Designing a minibinder against a Radical SAM domain protein

The target is a Radical SAM domain protein, or possibly one domain of it: MEDILYTYGKNLYVNLTNRCPCNCTFCIRSQKQGLGSAETLWLDHDPSADEVIAAFQAYRLEVFEELIFCGYGEPFCALDNMLAVCRYIRSVSDIKIRVNTNGLGDLINGRETPPLLIGLVDTVSVSLNAPDAQSYLEVTRPSFGIQSFDAMVDFAARCKAASLNTVFSIVDVLPAEEIEACKRLSEQTKIPLRIRHFSGKDA

The starting binder is an 83-residue minibinder: RPPMTAEEMAAQTRLYRRLSPEAQDAIVRELQEAERRGEIDFAALFGFFPDDPDPMQDPPALIVLALRQLGEDPPEVFAALAR

The two are predicted to dock like this:
Amino acid sequence: MEDILYTYGKNLYVNLTNRCPCNCTFCIRSQKQGLGSAETLWLDHDPSADEVIAAFQAYRLEVFEELIFCGYGEPFCALDNMLAVCRYIRSVSDIKIRVNTNGLGDLINGRETPPLLIGLVDTVSVSLNAPDAQSYLEVTRPSFGIQSFDAMVDFAARCKAASLNTVFSIVDVLPAEEIEACKRLSEQTKIPLRIRHFSGKDA
Amino acid sequence: RPPMTAEEMAAQTRLYRRLSPEAQDAIVRELQEAERRGEIDFAALFGFFPDDPDPMQDPPALIVLALRQLGEDPPEVFAALAR
């Protein structure tokens, strides 16, 4: 019915929630379309931790490279369930766990969250979208306002300080000057920048 | 329709980003409605980022790609709304 777990490429993905504090100017999320093996990524309700854990019974974890928390919503909006699922996975597998996040988890939860990931999450991929606070506000329209950009950068720095493998992520179709600003931020923070490439096939 | 280069995509997304918030919202609403009608194939759109799909990081390029799927010319759409 709803796809709590879905496969794409060599990875298994976990879809925890539709909730997100952002109203991005380019978000055209589908209630009827999914990705990979999923018929839809839009959940009719947040699954309980037990429902997510039960869904793993249909999968052999050893055939996947990573388990990735990624769906239409922000995983840190379902923090307690995410942590419960991670604890379960650690009890049955050594699969690498990654979280794809907008980086607003500390604002969402009103607490410092990176220490909670230690021993559970291997990689935190933080979506950078823009190189400065004003541009970030205009593009992502976060409910927390102008402070969101600095909070996202601080969150990533705290993940790095907690010895979590931490990366920033952008796409290469940003204006050249913004790409350079993102590279400078990567250098200043010592957080690697992953640049996803646009293929340019027939559109 | 010819392939779109990364430079062309960057130029078109820049035009979109210069639109007023109201114009951007109007485009998003139209695209959301087209998606609900089944007129947009998102699996095909994510194929333009083959390394690692990330629904949380939907770039402004999806606006351009979705408009093209509907048979529109994004620069013309953006110019009409920029007035």

Every structure and outcome here is computed, so better and worse describe predictions rather than measured affinities.

Trial 1. Does mutating the binder's proline 3 to glutamine and glutamine 24 to leucine help or hurt predicted binding? Result: Neither. Position 3 only grazes the target either way, while Leu24 trades packing on target Thr25 for the neighbouring Phe26, apparently an even exchange. The starting design remains the baseline, the best design so far.

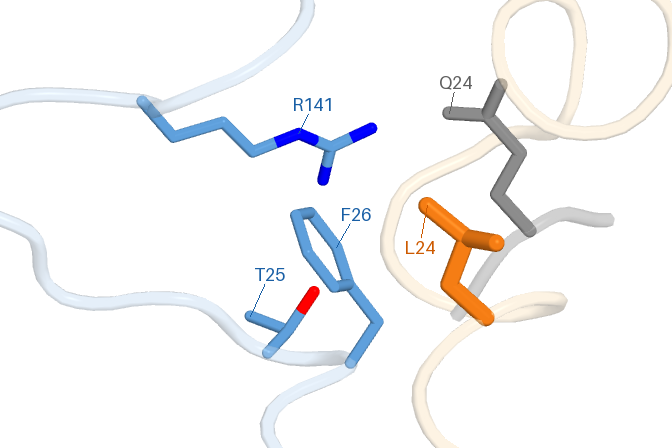
Glutamine 24 to leucine, with the old side chain gray, the new one orange, and target Thr25, Phe26 and Arg141 blue. Dashes in these pictures mark polar contacts in a single prediction; a bond that most other predictions lack is treated as absent in the text.

Trial 2. How would tyrosine 16 to leucine and proline 53 to valine change the interaction? Result: They are predicted to weaken it. Binder Tyr16 hydrogen-bonds to the backbone of target Thr25, which a leucine side chain cannot do, and the binder's loop residue Pro53 rests against target Tyr8 and Leu35. The variant cannot be placed reliably, so its contacts are unknown. The baseline stays.

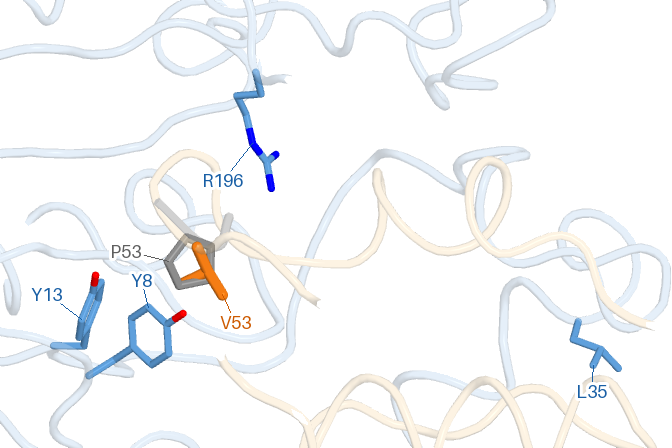
Proline 53 to valine, with target Tyr8 and Leu35.

Trial 3. Consider glycine 47 to alanine and methionine 56 to arginine. Do they raise, lower or preserve predicted binding? Result: They raise it. In binder helix 4, Met56 simply lies against target Glu74. Arg56 forms a salt bridge with it and hydrogen-bonds to the target backbone at Gly71, Gly73 and Asn100. Ala47 hardly reaches the target, so arginine's charge is a plausible explanation, though untested alone. Both mutations enter the baseline.

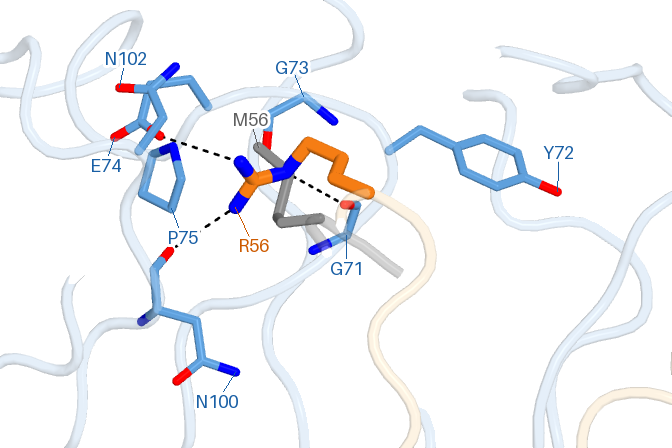
Methionine 56 to arginine, with target Gly71, Gly73, Glu74 and Asn100.

Trial 4. Is predicted binding better after phenylalanine 46 to methionine and proline 59 to threonine, or not? Result: Better, yes. Thr59, in helix 4, keeps proline's packing on target Phe26 and adds a hydrogen bond to its backbone. Met46, in helix 3, gives up packing on target Gln33 and Leu35. The binder also shifts, so the gain cannot be assigned to one contact. Both mutations carry forward.

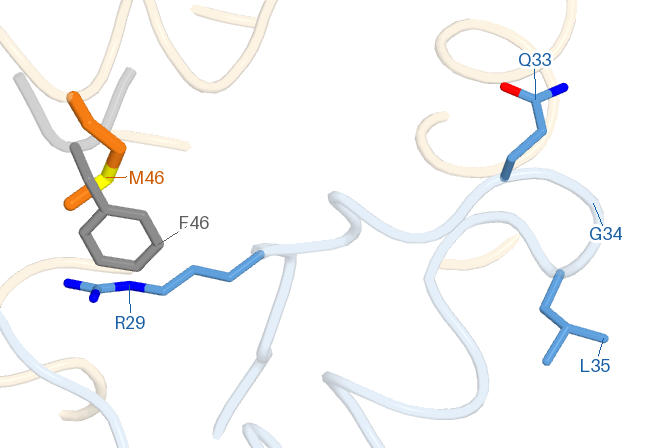
Phenylalanine 46 to methionine, with target Gln33 and Leu35.

Trial 5. With arginine 36 to lysine and proline 50 to aspartate, is the variant expected to bind less or more avidly than the baseline? Result: Less avidly. In helix 2, position 36 loses its marginal contact. The binder's loop residue Asp50 gains a backbone hydrogen bond with target His197 but lacks proline's packing on target Arg196, and the binder moves. Losing proline's rigidity may matter. Neither mutation is kept.

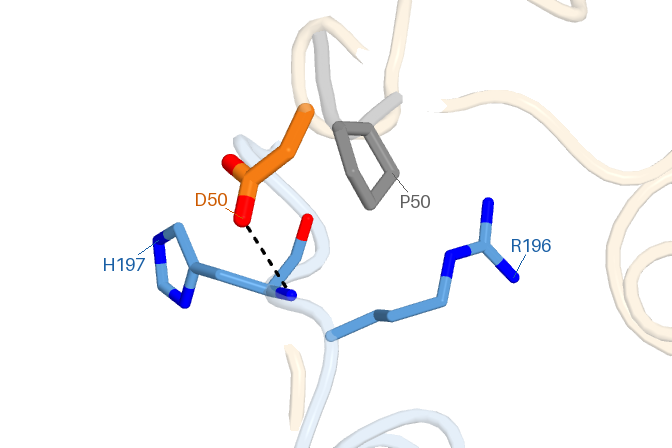
Proline 50 to aspartate, with target Arg196 and His197.

Trial 6. Does pairing arginine 36 to lysine with valine 64 to proline help or hurt? Result: It helps predicted binding. The backbone of Lys36 hydrogen-bonds to target Lys32, while position 64, in helix 4, has no lasting contact before or after. The binder resettles, its Arg14 and Arg17 forming salt bridges with target Glu177 and Glu178. Trial 5 also contains Lys36, so Pro64 may be helping indirectly by reshaping the helix. This becomes the baseline.

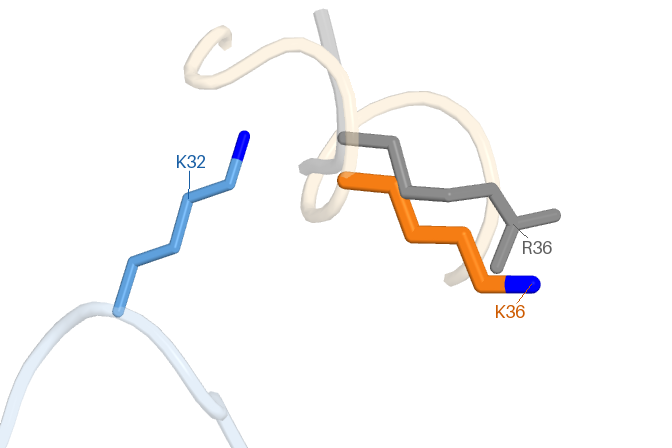
Arginine 36 to lysine, with target Lys32 and the old binder laid onto the new pose.

Trial 7. How would lysine 36 to arginine and threonine 59 to proline change the modelled interaction? Result: They would weaken it greatly. Arg36 hydrogen-bonds to target Ser30 but brings its positive charge near target Lys32. Position 59 packs against target Phe26 either way, as threonine's earlier hydrogen bond is already absent from the baseline. Repulsion may contribute, but the contacts do not fully explain so large a drop. The baseline stands.

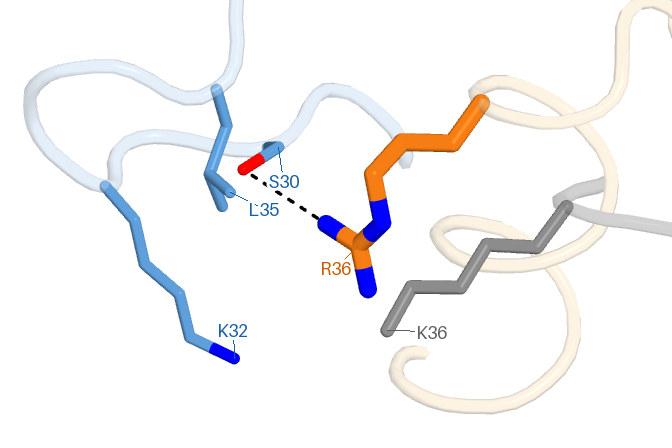
Lysine 36 to arginine, with target Ser30 and Lys32.

Trial 8. Consider arginine 56 to glycine and glutamine 57 to glutamate. Do they raise, lower or preserve predicted binding? Result: They lower it sharply. Lacking a side chain, Gly56 loses the salt bridge to target Glu74 and the hydrogen bonds to the target backbone. Its helix 4 neighbour Gln57 hydrogen-bonds to target Asn129, Ser169 and Arg196. Glu57 gains a salt bridge to that arginine but loses the bonds to Asn129 and the Ser169 backbone. Either mutation could be costly, and both are dropped.

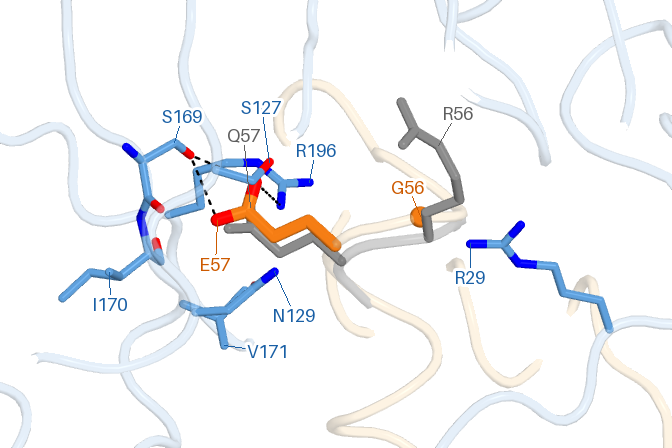
Glutamine 57 to glutamate and arginine 56 to glycine, with target Asn129, Ser169 and Arg196.

Trial 9. Is predicted binding better after alanine 10 to methionine and glutamate 35 to tryptophan, or not? Result: No, it is worse. Met10, in helix 1, extends its packing from target Val173 to Asp172, but binder Arg14 loses its salt bridge. In helix 2, Trp35 leans on target Gln31, abandoning glutamate's packing on target Ile28 and hydrogen bond to Ser30. The added bulk seems not to repay the lost polar contacts. The baseline is unchanged.

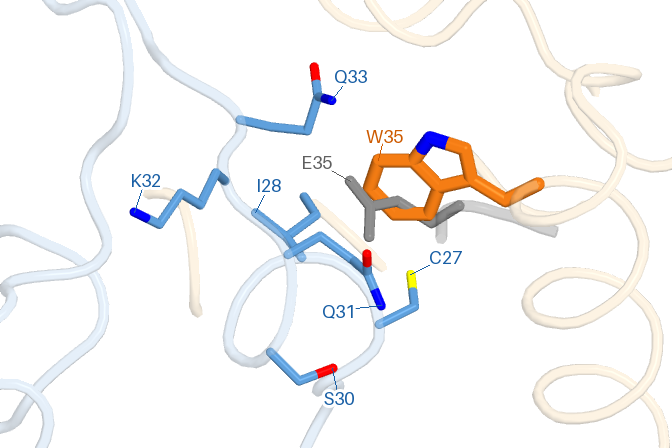
Glutamate 35 to tryptophan, with target Ile28, Ser30 and Gln31.

Trial 10. Would you expect glutamine 57 to glutamate with isoleucine 63 to leucine to bind less or more avidly than the baseline? Result: Less avidly, by prediction. Glu57 again pairs with target Arg196 while losing target Asn129 and the Ser169 backbone, perhaps because glutamate cannot donate hydrogen bonds as an amide does. Further along helix 4, Leu63 only brushes target Phe26, where isoleucine packs. Neither is kept.

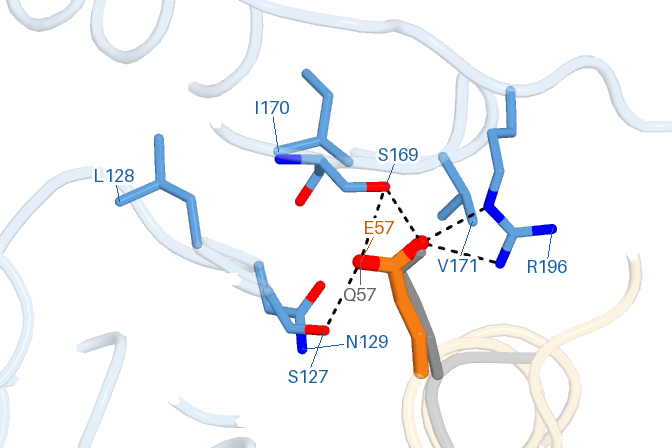
Glutamine 57 to glutamate, with target Asn129, Ser169 and Arg196.

Trial 11. Do methionine 9 to phenylalanine and glutamine 57 to glutamate help or hurt? Result: They hurt predicted binding badly. Phe9, in helix 1, covers target Val173 and Phe198 as methionine does. Glu57 finds hydrogen bonds to target Ser127 and the Ile170 backbone, plus the Arg196 salt bridge, but again loses Asn129. Glutamate is the common thread in three poorer variants, which casts suspicion on it without isolating it. The baseline holds.

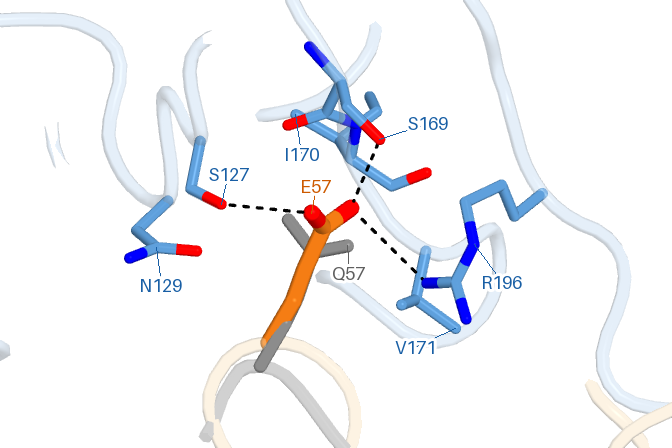
Glutamine 57 to glutamate, with target Ser127, Ser169, Ile170 and Arg196.

Trial 12. How would proline 3 to tyrosine and glutamine 57 to leucine change the interaction? Result: They are predicted to weaken it greatly. Near the binder's amino terminus, Tyr3 loses proline's contact with target Asp202. Leu57 makes none of glutamine's hydrogen bonds and scarcely meets the target, suggesting that a hydrocarbon side chain is a poor match for this polar site. Both are discarded.

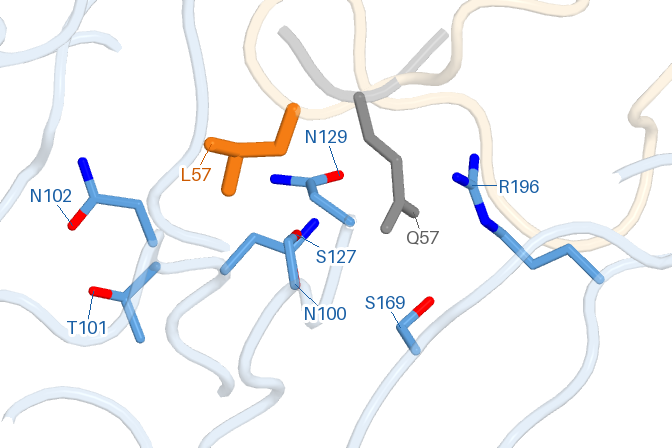
Glutamine 57 to leucine, with target Ser127, Asn129, Ser169 and Arg196.

Trial 13. Consider lysine 36 to isoleucine and phenylalanine 48 to isoleucine. Do they raise, lower or preserve predicted binding? Result: They lower it. Ile36 loses the backbone hydrogen bond to target Lys32. In helix 3, Phe48 spreads over target Phe198, Gly200 and Ala203 and bonds backbone to backbone with target Ser199. Ile48 retains only Phe198, probably because it lacks the ring's reach. The baseline stays.

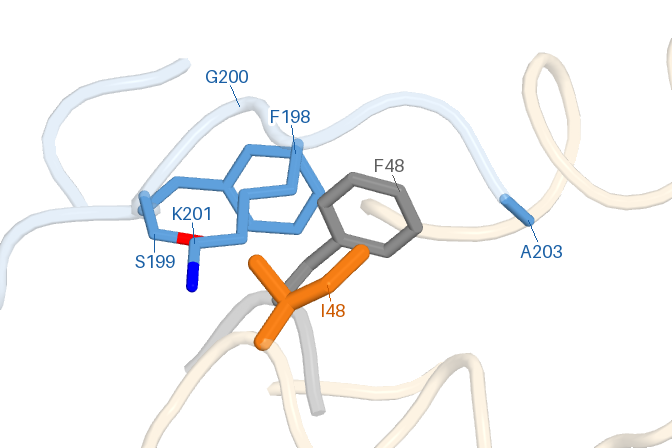
Phenylalanine 48 to isoleucine, with target Phe198, Ser199, Gly200 and Ala203.

Trial 14. Is predicted binding better after glutamine 57 to asparagine and alanine 66 to leucine, or not? Result: No, it is far worse. Asn57 keeps an amide but is a carbon shorter, bonding to target Ser127 and Asn129 while losing Ser169, Ile170, Val171 and Arg196. Length therefore seems to matter too. Leu66, in helix 4, gains only a glancing contact with target Ile28, though it may share the blame. Neither carries forward.

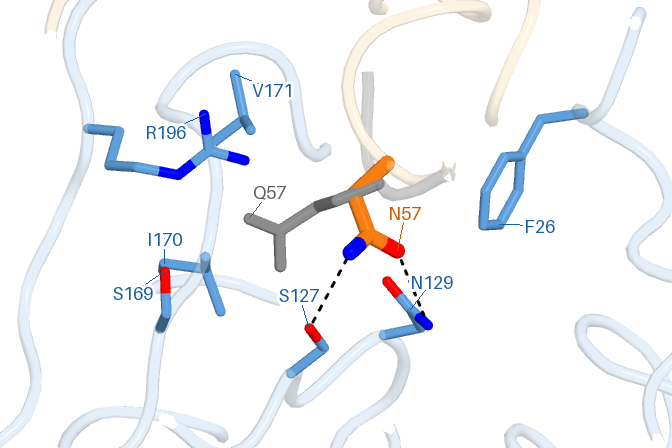
Glutamine 57 to asparagine, with target Ser127, Asn129 and Ser169.

Trial 15. With methionine 4 to tryptophan and aspartate 52 to leucine, is the variant expected to bind less or more avidly? Result: Far less avidly. Both sit in binder loops. Met4 is peripheral, whereas Asp52 forms salt bridges with target Arg98 and Arg194 and hydrogen-bonds to target Tyr13. Leucine can do neither, a likely cause, although the variant has no trustworthy placement to confirm it. The baseline stands.

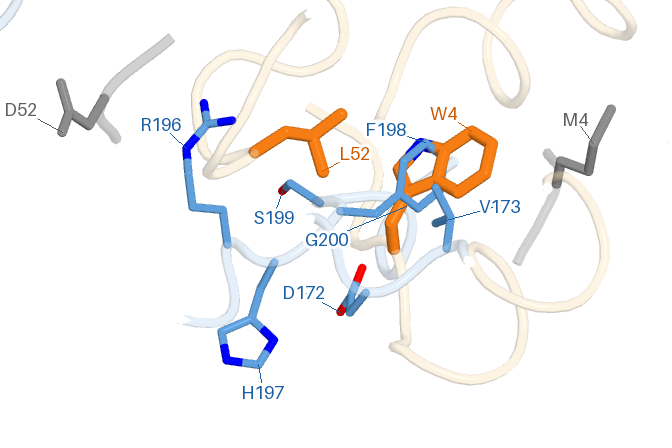
Aspartate 52 to leucine and methionine 4 to tryptophan, laid onto the earlier pose, with target Arg196 and Phe198.

Trial 16. Do phenylalanine 49 to threonine and isoleucine 63 to arginine help or hurt? Result: They hurt predicted binding severely. In the binder's loop, the small Thr49 loses the ring's packing on target Val171, His197 and Phe198. Arg63 gives up target Phe26 and sits near the like-charged target Arg141, and the binder shifts. Lost packing and repulsion may both contribute. Neither mutation is kept.

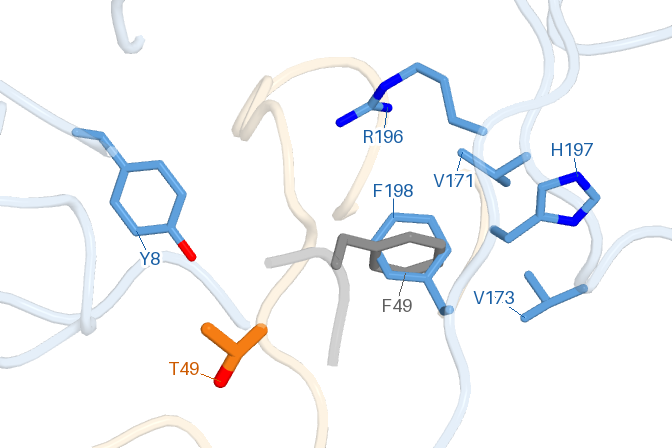
Phenylalanine 49 to threonine, with target Val171, His197 and Phe198.

The best design comes from trial 6, carries Lys36, Met46, Ala47, Arg56, Thr59 and Pro64, and is predicted to bind far better than the start, with a confidently modelled interface: RPPMTAEEMAAQTRLYRRLSPEAQDAIVRELQEAEKRGEIDFAALMAFFPDDPDPRQDTPALIPLALRQLGEDPPEVFAALAR

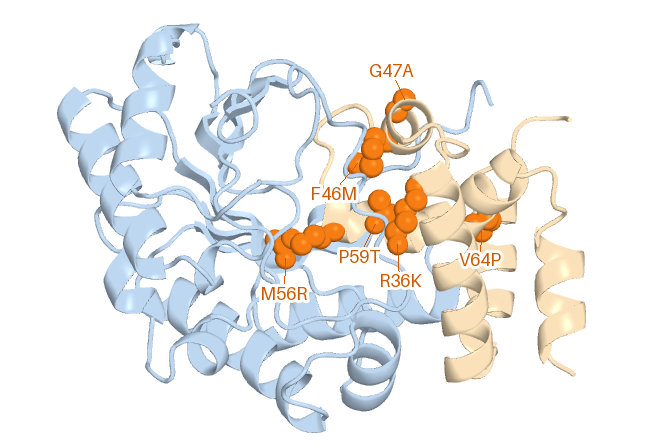
The final complex, with the target pale blue, the binder pale orange and side chains that differ from the start as orange spheres.

The predictions favor a polar centre on the binder: aspartate at 52 for target Arg98 and Arg194, arginine at 56 for target Glu74 and nearby backbone, and glutamine's long, neutral amide at 57 for target Asn129, Ser169 and Arg196. Around it they favor aromatic rings at binder positions 48 and 49 against target Phe198, isoleucine at 63 against target Phe26, and hydrogen bonds from binder Tyr16 and Glu35. They also favor keeping binder Lys36, Thr59 and the prolines at 50, 53 and 64. Because mutations come in pairs, each preference is an inference. The changes to avoid appear to be charging, shortening or removing the amide at 57, stripping the charges at 52 and 56, shrinking the aromatic side chains, and placing arginine beside target Lys32 or Arg141.